Student: An exposed loop tyrosine marks this site on the Beta-lactamase-inhibitor-like PepSY-like domain-containing protein from Cyanobacteriota.

The target is: MNSKAKLLTLATLTFALSSLTVGTVIAQTKLTNQSKLFTNGIGQVRVGMTVSQASKAVGTRLVGDPPNKYCYYVKPERGPKNVGFMVTEGRISRVDVWRDSKITTLKGAKIGDTEARIKSLYPGQIKVSPHHYVQGGHYLTFVPKDQSDQNYRVVFETDGKRVTEIRSGKLPEVEFVEGCS

The starting 70-residue minibinder is: MDFDVDEEDLKSVEKYEAIEDKNIIILHLKNGEKKIYKLDSDKDFFRFLMAIKKFFLENGIYPMKRYRFR

Predicted complex (target, then binder):
């Protein structure tokens, strides 16, 4: 008689503990193709973080040690392949997205979009300038209106038809077309 | 600017070279002159490079980069 009551209680408790364990999936800090590009970061990474802080925020090493500690690029060892970070004087200064990346901005701008689509997503906030290296290409620079974002830009590089690369970050680094060079 | 560089030279730059392993920056002016800067440290090299690139952006100057010195 007493053994039936104990077995039912233990079975119920074990099932409840198993359900709670499964139901505690923690939101991932990792970068994915669903991560959003901001004027000042991507996913949980922000401009001004150290490489160590950014690595902790995304749960992976950031790799790509150049010979020079004053300006270099790092990439996530795990996660999206076509995302990189410029590091100036030990802190993240911009985020670059290139090639066949599926990363989007908050408004859904992405590589492969037409110049017209970019302008329509950001009415009155796109500055157009000629690309320095691609004939007929452009830089489409998003200029934020908010006071708190005045030091940040999003730059879309185009071949004259479609976006080929995106970067975001702080001035002046975000506008350096040759990066660290 | 915090570096000893002629701003009129900067306004006439058409190309530049940044030779990181030697801390050398070469400015190629539109009149054919070259201005060669050897920086005393890696820190000064990158700060000078960042300063001139910022000057170019602020003044609407878009010189072509020549990364490799041959």
């Amino acid at each position: 008689m007493n053994s039936k009551a104990k077995l039912l209680t233990l079975a119920t408790l074990t099932f409840a503990l198993s359900s709670l364990t499964v139901g505690t999936v923690i939101a991932q800090t990792k970068l994915t193709n669903q991560s959003k590009l901001f004027t000042n970061g991507i996913g949980q990474v922000r401009v001004g973080m150290t490489v160590s802080q950014a690595s902790k925020a995304v749960g992976t090493r950031l790799v790509g040690d150049p010979p020079n500690k004053y300006c270099y690029y790092v990439k996530p060892e795990r996660g999206p392949k076509n995302v990189g970070f410029m590091v100036t004087e030990g802190r993240i200064s911009r985020v670059d997205v290139w090639r066949d990346s599926k990363i989007t901005t908050l408004k859904g701008a992405k590589i492969g979009d037409t110049e017209a689509r970019i302008k329509s997503l950001y009415p009155g906030q796109i500055k157009v300038s000629p690309h320095h290296y691609v004939q007929g290409g452009h830089y489409l620079t998003f200029v934020p209106k908010d006071q708190s974002d005045q030091n940040y830009r999003v730059v879309f590089e185009t071949d004259g038809k479609r976006v080929t690369e995106i970067r975001s970050g702080k001035l002046p680094e975000v506008e350096f077309v040759e990066g660290c060079s | 600017m915090d570096f000893d560089v002629d701003e009129e030279d900067l306004k006439s730059v058409e190309k530049y070279e940044a030779i990181e392993d030697k801390n050398i920056i070469i400015l190629h002016l539109k009149n054919g002159e070259k201005k060669i800067y050897k920086l005393d440290s890696d820190k000064d090299f990158f700060r000078f490079l960042m300063a001139i690139k910022k000057f170019f952006l602020e003044n609407g100057i878009y010189p072509m980069k020549r990364y490799r010195f041959r």

How do they meet?

Tutor: Every structure and binding outcome here comes from computation, not experiment. The binder's second helix lies across that tyrosine, target Y70, and target F176, while binder loops reach the surrounding residues.

Student: What does the binder edit K53I do?

Tutor: Computed binding goes down sharply. On the second helix, K53 rests against target F176 and hydrogen-bonds to the backbone of G179 and S181. Isoleucine's side chain cannot make those bonds, which may be why the mutant has no reliable placement.

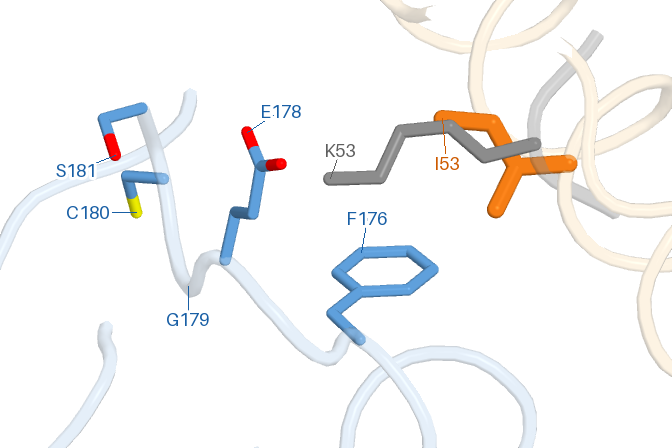
K53I, with the old side chain gray, the new one orange, and target residues including F176, G179 and S181 blue. Dashes in these pictures mark polar contacts in a single prediction; a bond that most other predictions lack is treated as absent in the text.

Student: And F46D+Y62H?

Tutor: That mutant ranks far lower. Helix residue F46 originally meets target Y70 and C71, and loop residue Y62 meets target H132. The new contacts are uncertain. Burying aspartate's charge is plausibly costly, but either edit could contribute.

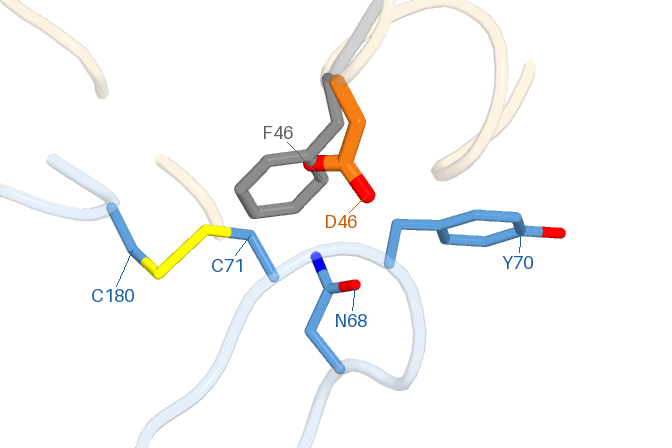
F46D laid onto the earlier design's pose, near target Y70 and C71.

Student: How about Y16M+M50R+Y62N+Y67H?

Tutor: The modelled interface deteriorates badly, leaving no dependable arrangement. M50R puts a charge where methionine touched target F176. The other edits remove tyrosines near target H132, E178 and S181, so the blame cannot be assigned.

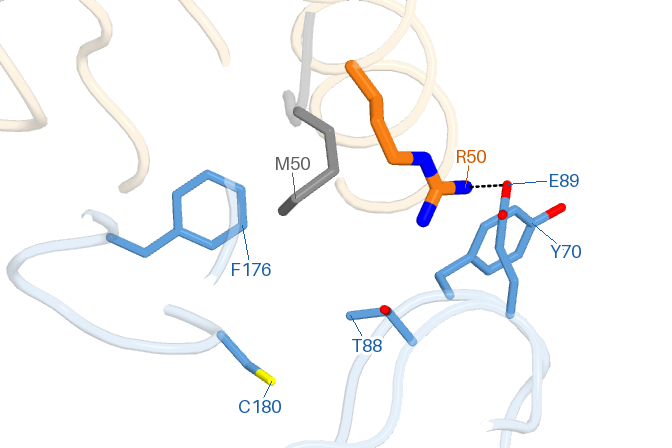
M50R beside target Y70, T88 and F176.

Student: What happens with D42Y+F46M+M64V+Y67N?

Tutor: It ranks lower, and its position is unclear. Binder D42 and F46 both lay against target Y70, Y67 met target S181, and M64 had no lasting contact. Reshaping two neighbours of Y70 may spoil the fit.

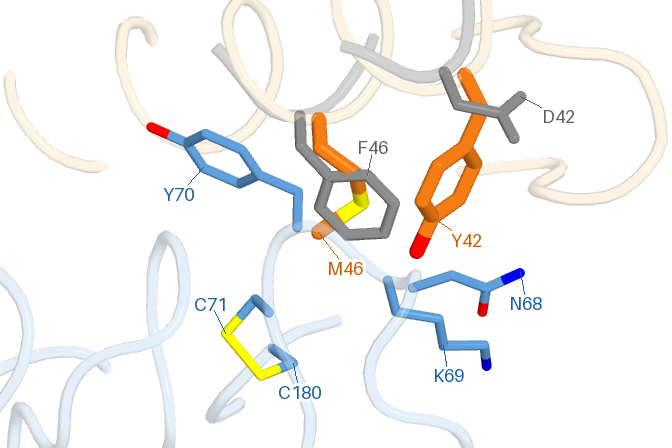
F46M and D42Y near target K69, Y70 and C71.

Student: And F46Q alone?

Tutor: It is predicted to be very damaging, with no trustworthy docking. Glutamine is neutral but polar, so the patch at target Y70 and C71 seems to need more than an absence of charge, probably phenylalanine's flat, nonpolar ring.

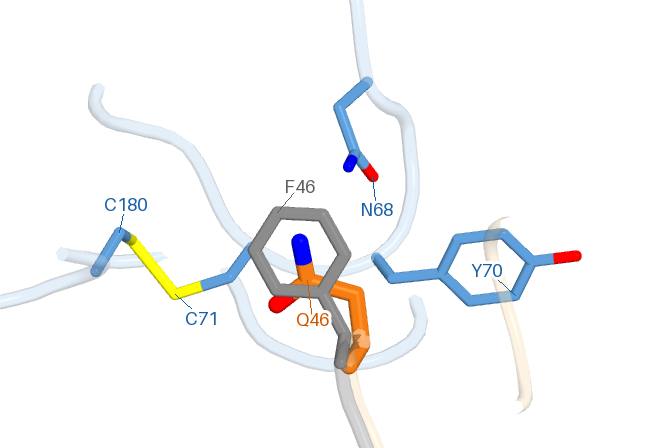
F46Q laid onto the earlier design's pose, near target Y70, C71 and C180.

Student: What about E20V+K53I?

Tutor: By the model, it is far less likely to bind, and no clear complex emerges. Valine cannot keep the hydrogen bond from loop residue E20 to target N68, though K53I already causes a large drop alone.

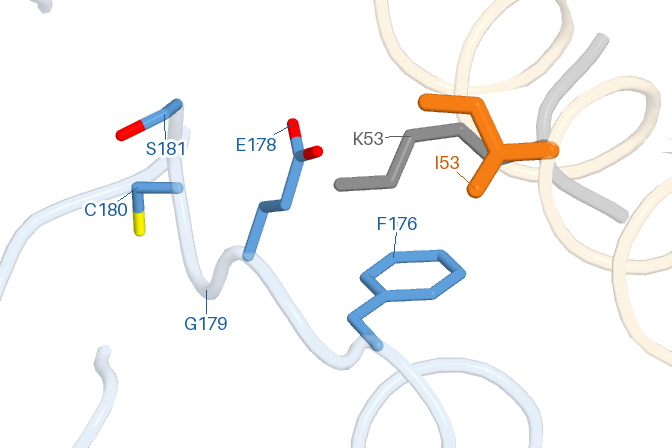
K53I near target F176, G179 and S181.

Student: How does D42V+K43E+K53E+Y62W fare?

Tutor: Computed binding falls steeply, and the new contacts cannot be trusted. Binder D42 and K43 adjoined target Y70, and Y62 adjoined target H132. Both lysines become acids near target E89 and E178, so repulsion is one possible cause.

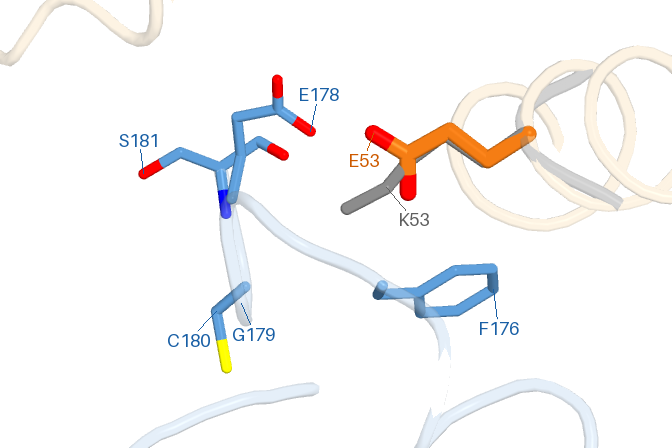
K53E laid onto the earlier design's pose, near target F176, E178 and S181.

Student: What does A18S do?

Tutor: Computed binding goes up, and this mutant replaces the start as the running best. On the first strand, alanine had no lasting contact, whereas serine grazes target S181. Binder E20 also gains contact with target P67. A small hydroxyl may suit the target's polar chain end.

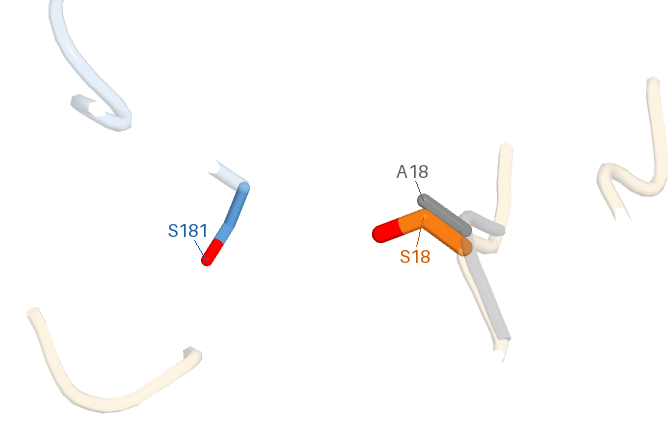
A18S beside target S181.

Student: And adding K43R?

Tutor: It ranks below the running best. Lysine lay against target Y70, but the arginine mutant cannot be placed reliably. The charge is unchanged, and the contacts do not explain the loss.

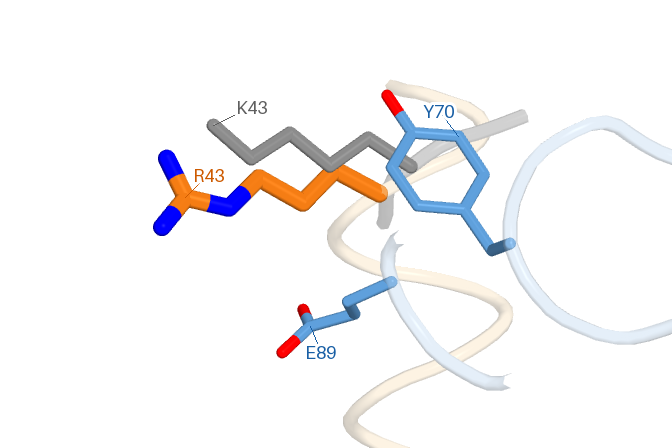
K43R near target Y70 and E89.

Student: What about E20V+D42V+Y62W+K65R?

Tutor: The modelled interface deteriorates. V20 loses target P67 and N68, while V42 keeps target Y70 and adds N68. W62 stays against target H132. R65 retains target E178 and S181 but loses the backbone hydrogen bond to Y133. The lost hydrogen bonds may outweigh the added packing.

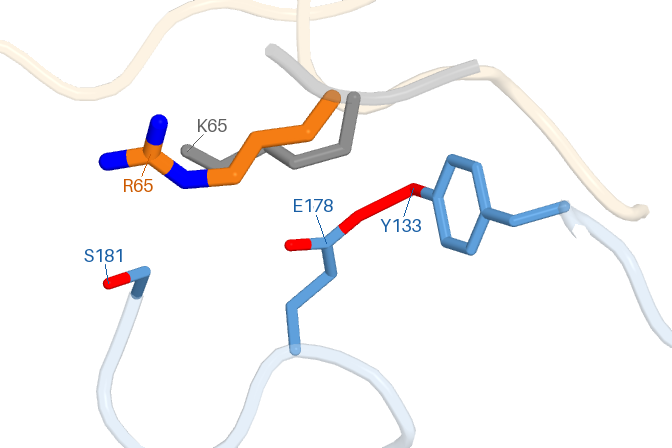
K65R near target Y133, E178 and S181.

Student: And K43R+M50F+M64T+K65L?

Tutor: This set is predicted to be advantageous and joins A18S in the running best. Where M50 met only target F176, F50 also reaches Y70, C71, T88 and E173. R43 keeps target Y70 and adds a salt bridge to E89. In the loop, T64 sits more firmly against target Y133, while L65 keeps the backbone bond to Y133 and the E178 contact but loses S181. The larger ring plausibly fills spare room, though no edit is isolated. Since K43R alone ranks lower, its value seems to depend on context.

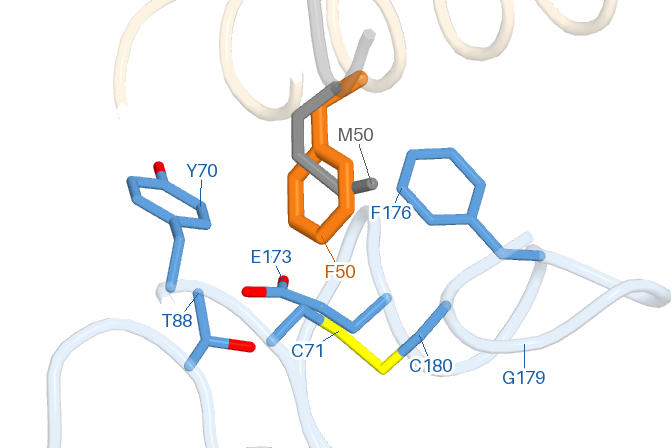
M50F among target Y70, C71, T88, E173 and F176.

Student: What does Y62W do by itself?

Tutor: Computed binding goes down. Either ring lies against target H132, so the contacts offer no explanation. Tryptophan's bulk may simply fit less well.

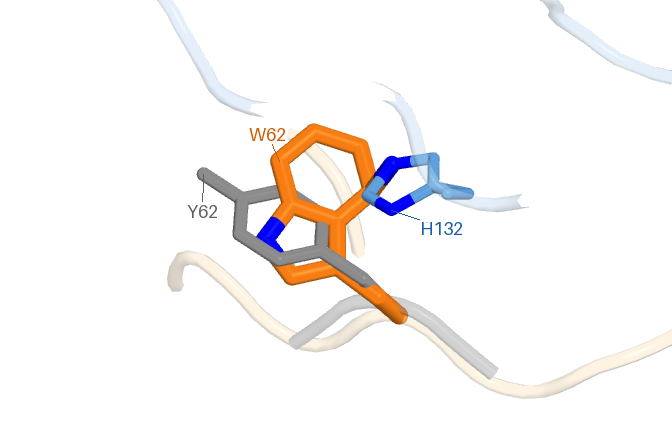
Y62W beside target H132.

Student: How about F46W+L57S+P63Q+R68E?

Tutor: It ranks far lower, with no credible placement. Tryptophan may crowd the spot F46 held at target Y70 and C71, and serine is probably too small to replace L57 against target E175 and F176. Binder P63 skimmed target Y133 and E178, and R68 leaned on Y133, so those edits could matter too.

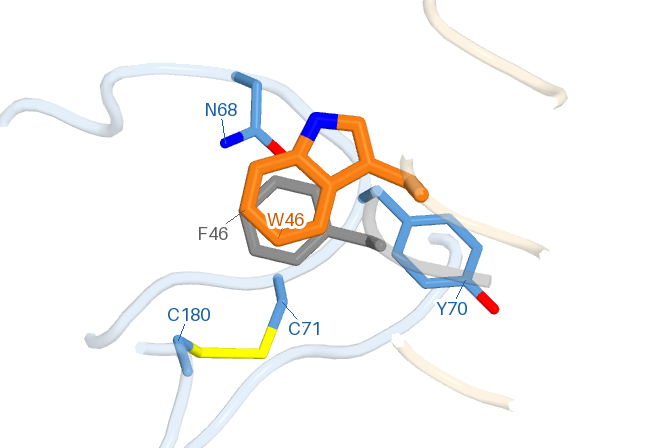
F46W near target Y70, C71 and C180.

Student: And R43Q?

Tutor: The model makes it much less likely to bind. Glutamine keeps the contact with target Y70 but loses the salt bridge to E89. A new bridge from binder R68 to target E178 does not compensate, which suggests that positive charge matters at 43.

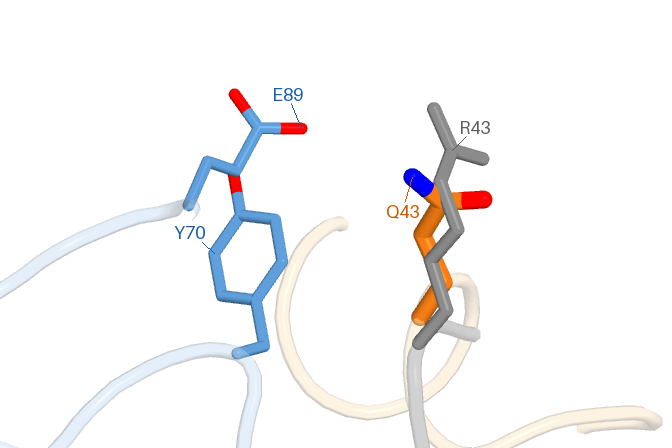
R43Q near target Y70 and E89.

Student: What happens with E20K+R47K?

Tutor: The modelled interface improves, and both edits enter the running best. E20 has no lasting contact by this stage, whereas K20 brushes target C180 and S181. K47 meets target Y70 as R47 did, and binder K53 loses its bond to target G179. Lysine at 20 may suit the target's terminal carboxylate, but the contacts do not clearly explain the gain.

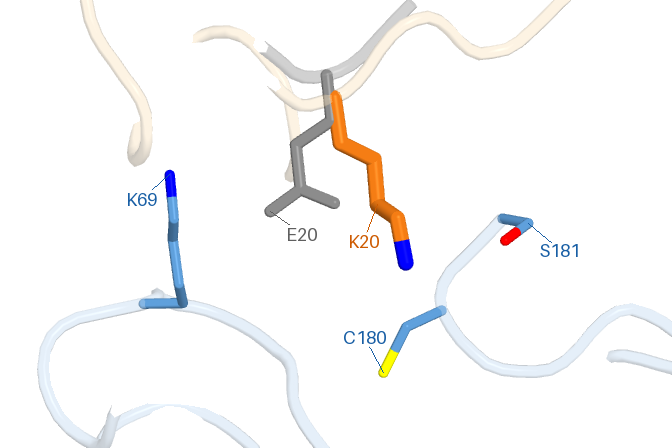
E20K near target K69, C180 and S181.

Student: Which design is best overall?

Tutor: The one carrying A18S+E20K+K43R+R47K+M50F+M64T+K65L. It ranks far above the start, and its predicted interface is confident.

Its sequence is: MDFDVDEEDLKSVEKYESIKDKNIIILHLKNGEKKIYKLDSDRDFFKFLFAIKKFFLENGIYPTLRYRFR

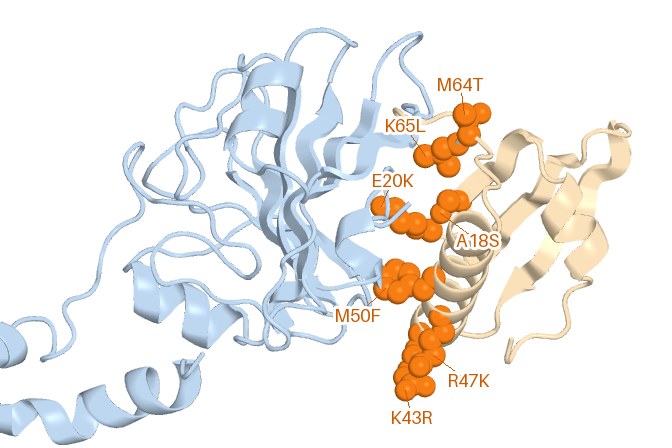
The final complex, with the target pale blue, the binder pale orange, and side chains that differ from the start as orange spheres.

Student: So what does this target want from a binder?

Tutor: The predictions favor a helix with a nonpolar face: F46 against target Y70, C71 and C180, F50 spanning target Y70 to F176, and L57 against target E175 and F176. They favor positive side chains alongside, with R43 pairing with target E89, and K53 reaching target E178 and the backbone of S181.

At the rim, binder Y16 and the small, polar S18 meet target S181, Y62 meets target H132, and the backbone at 65 bonds to target Y133.

The predictions disfavor a polar residue at 46, isoleucine at 53, glutamine at 43 and tryptophan at 62. Charge at 50, acids at 43 or 53, and extra bulk at 46 also look risky, though that evidence comes only from combined edits.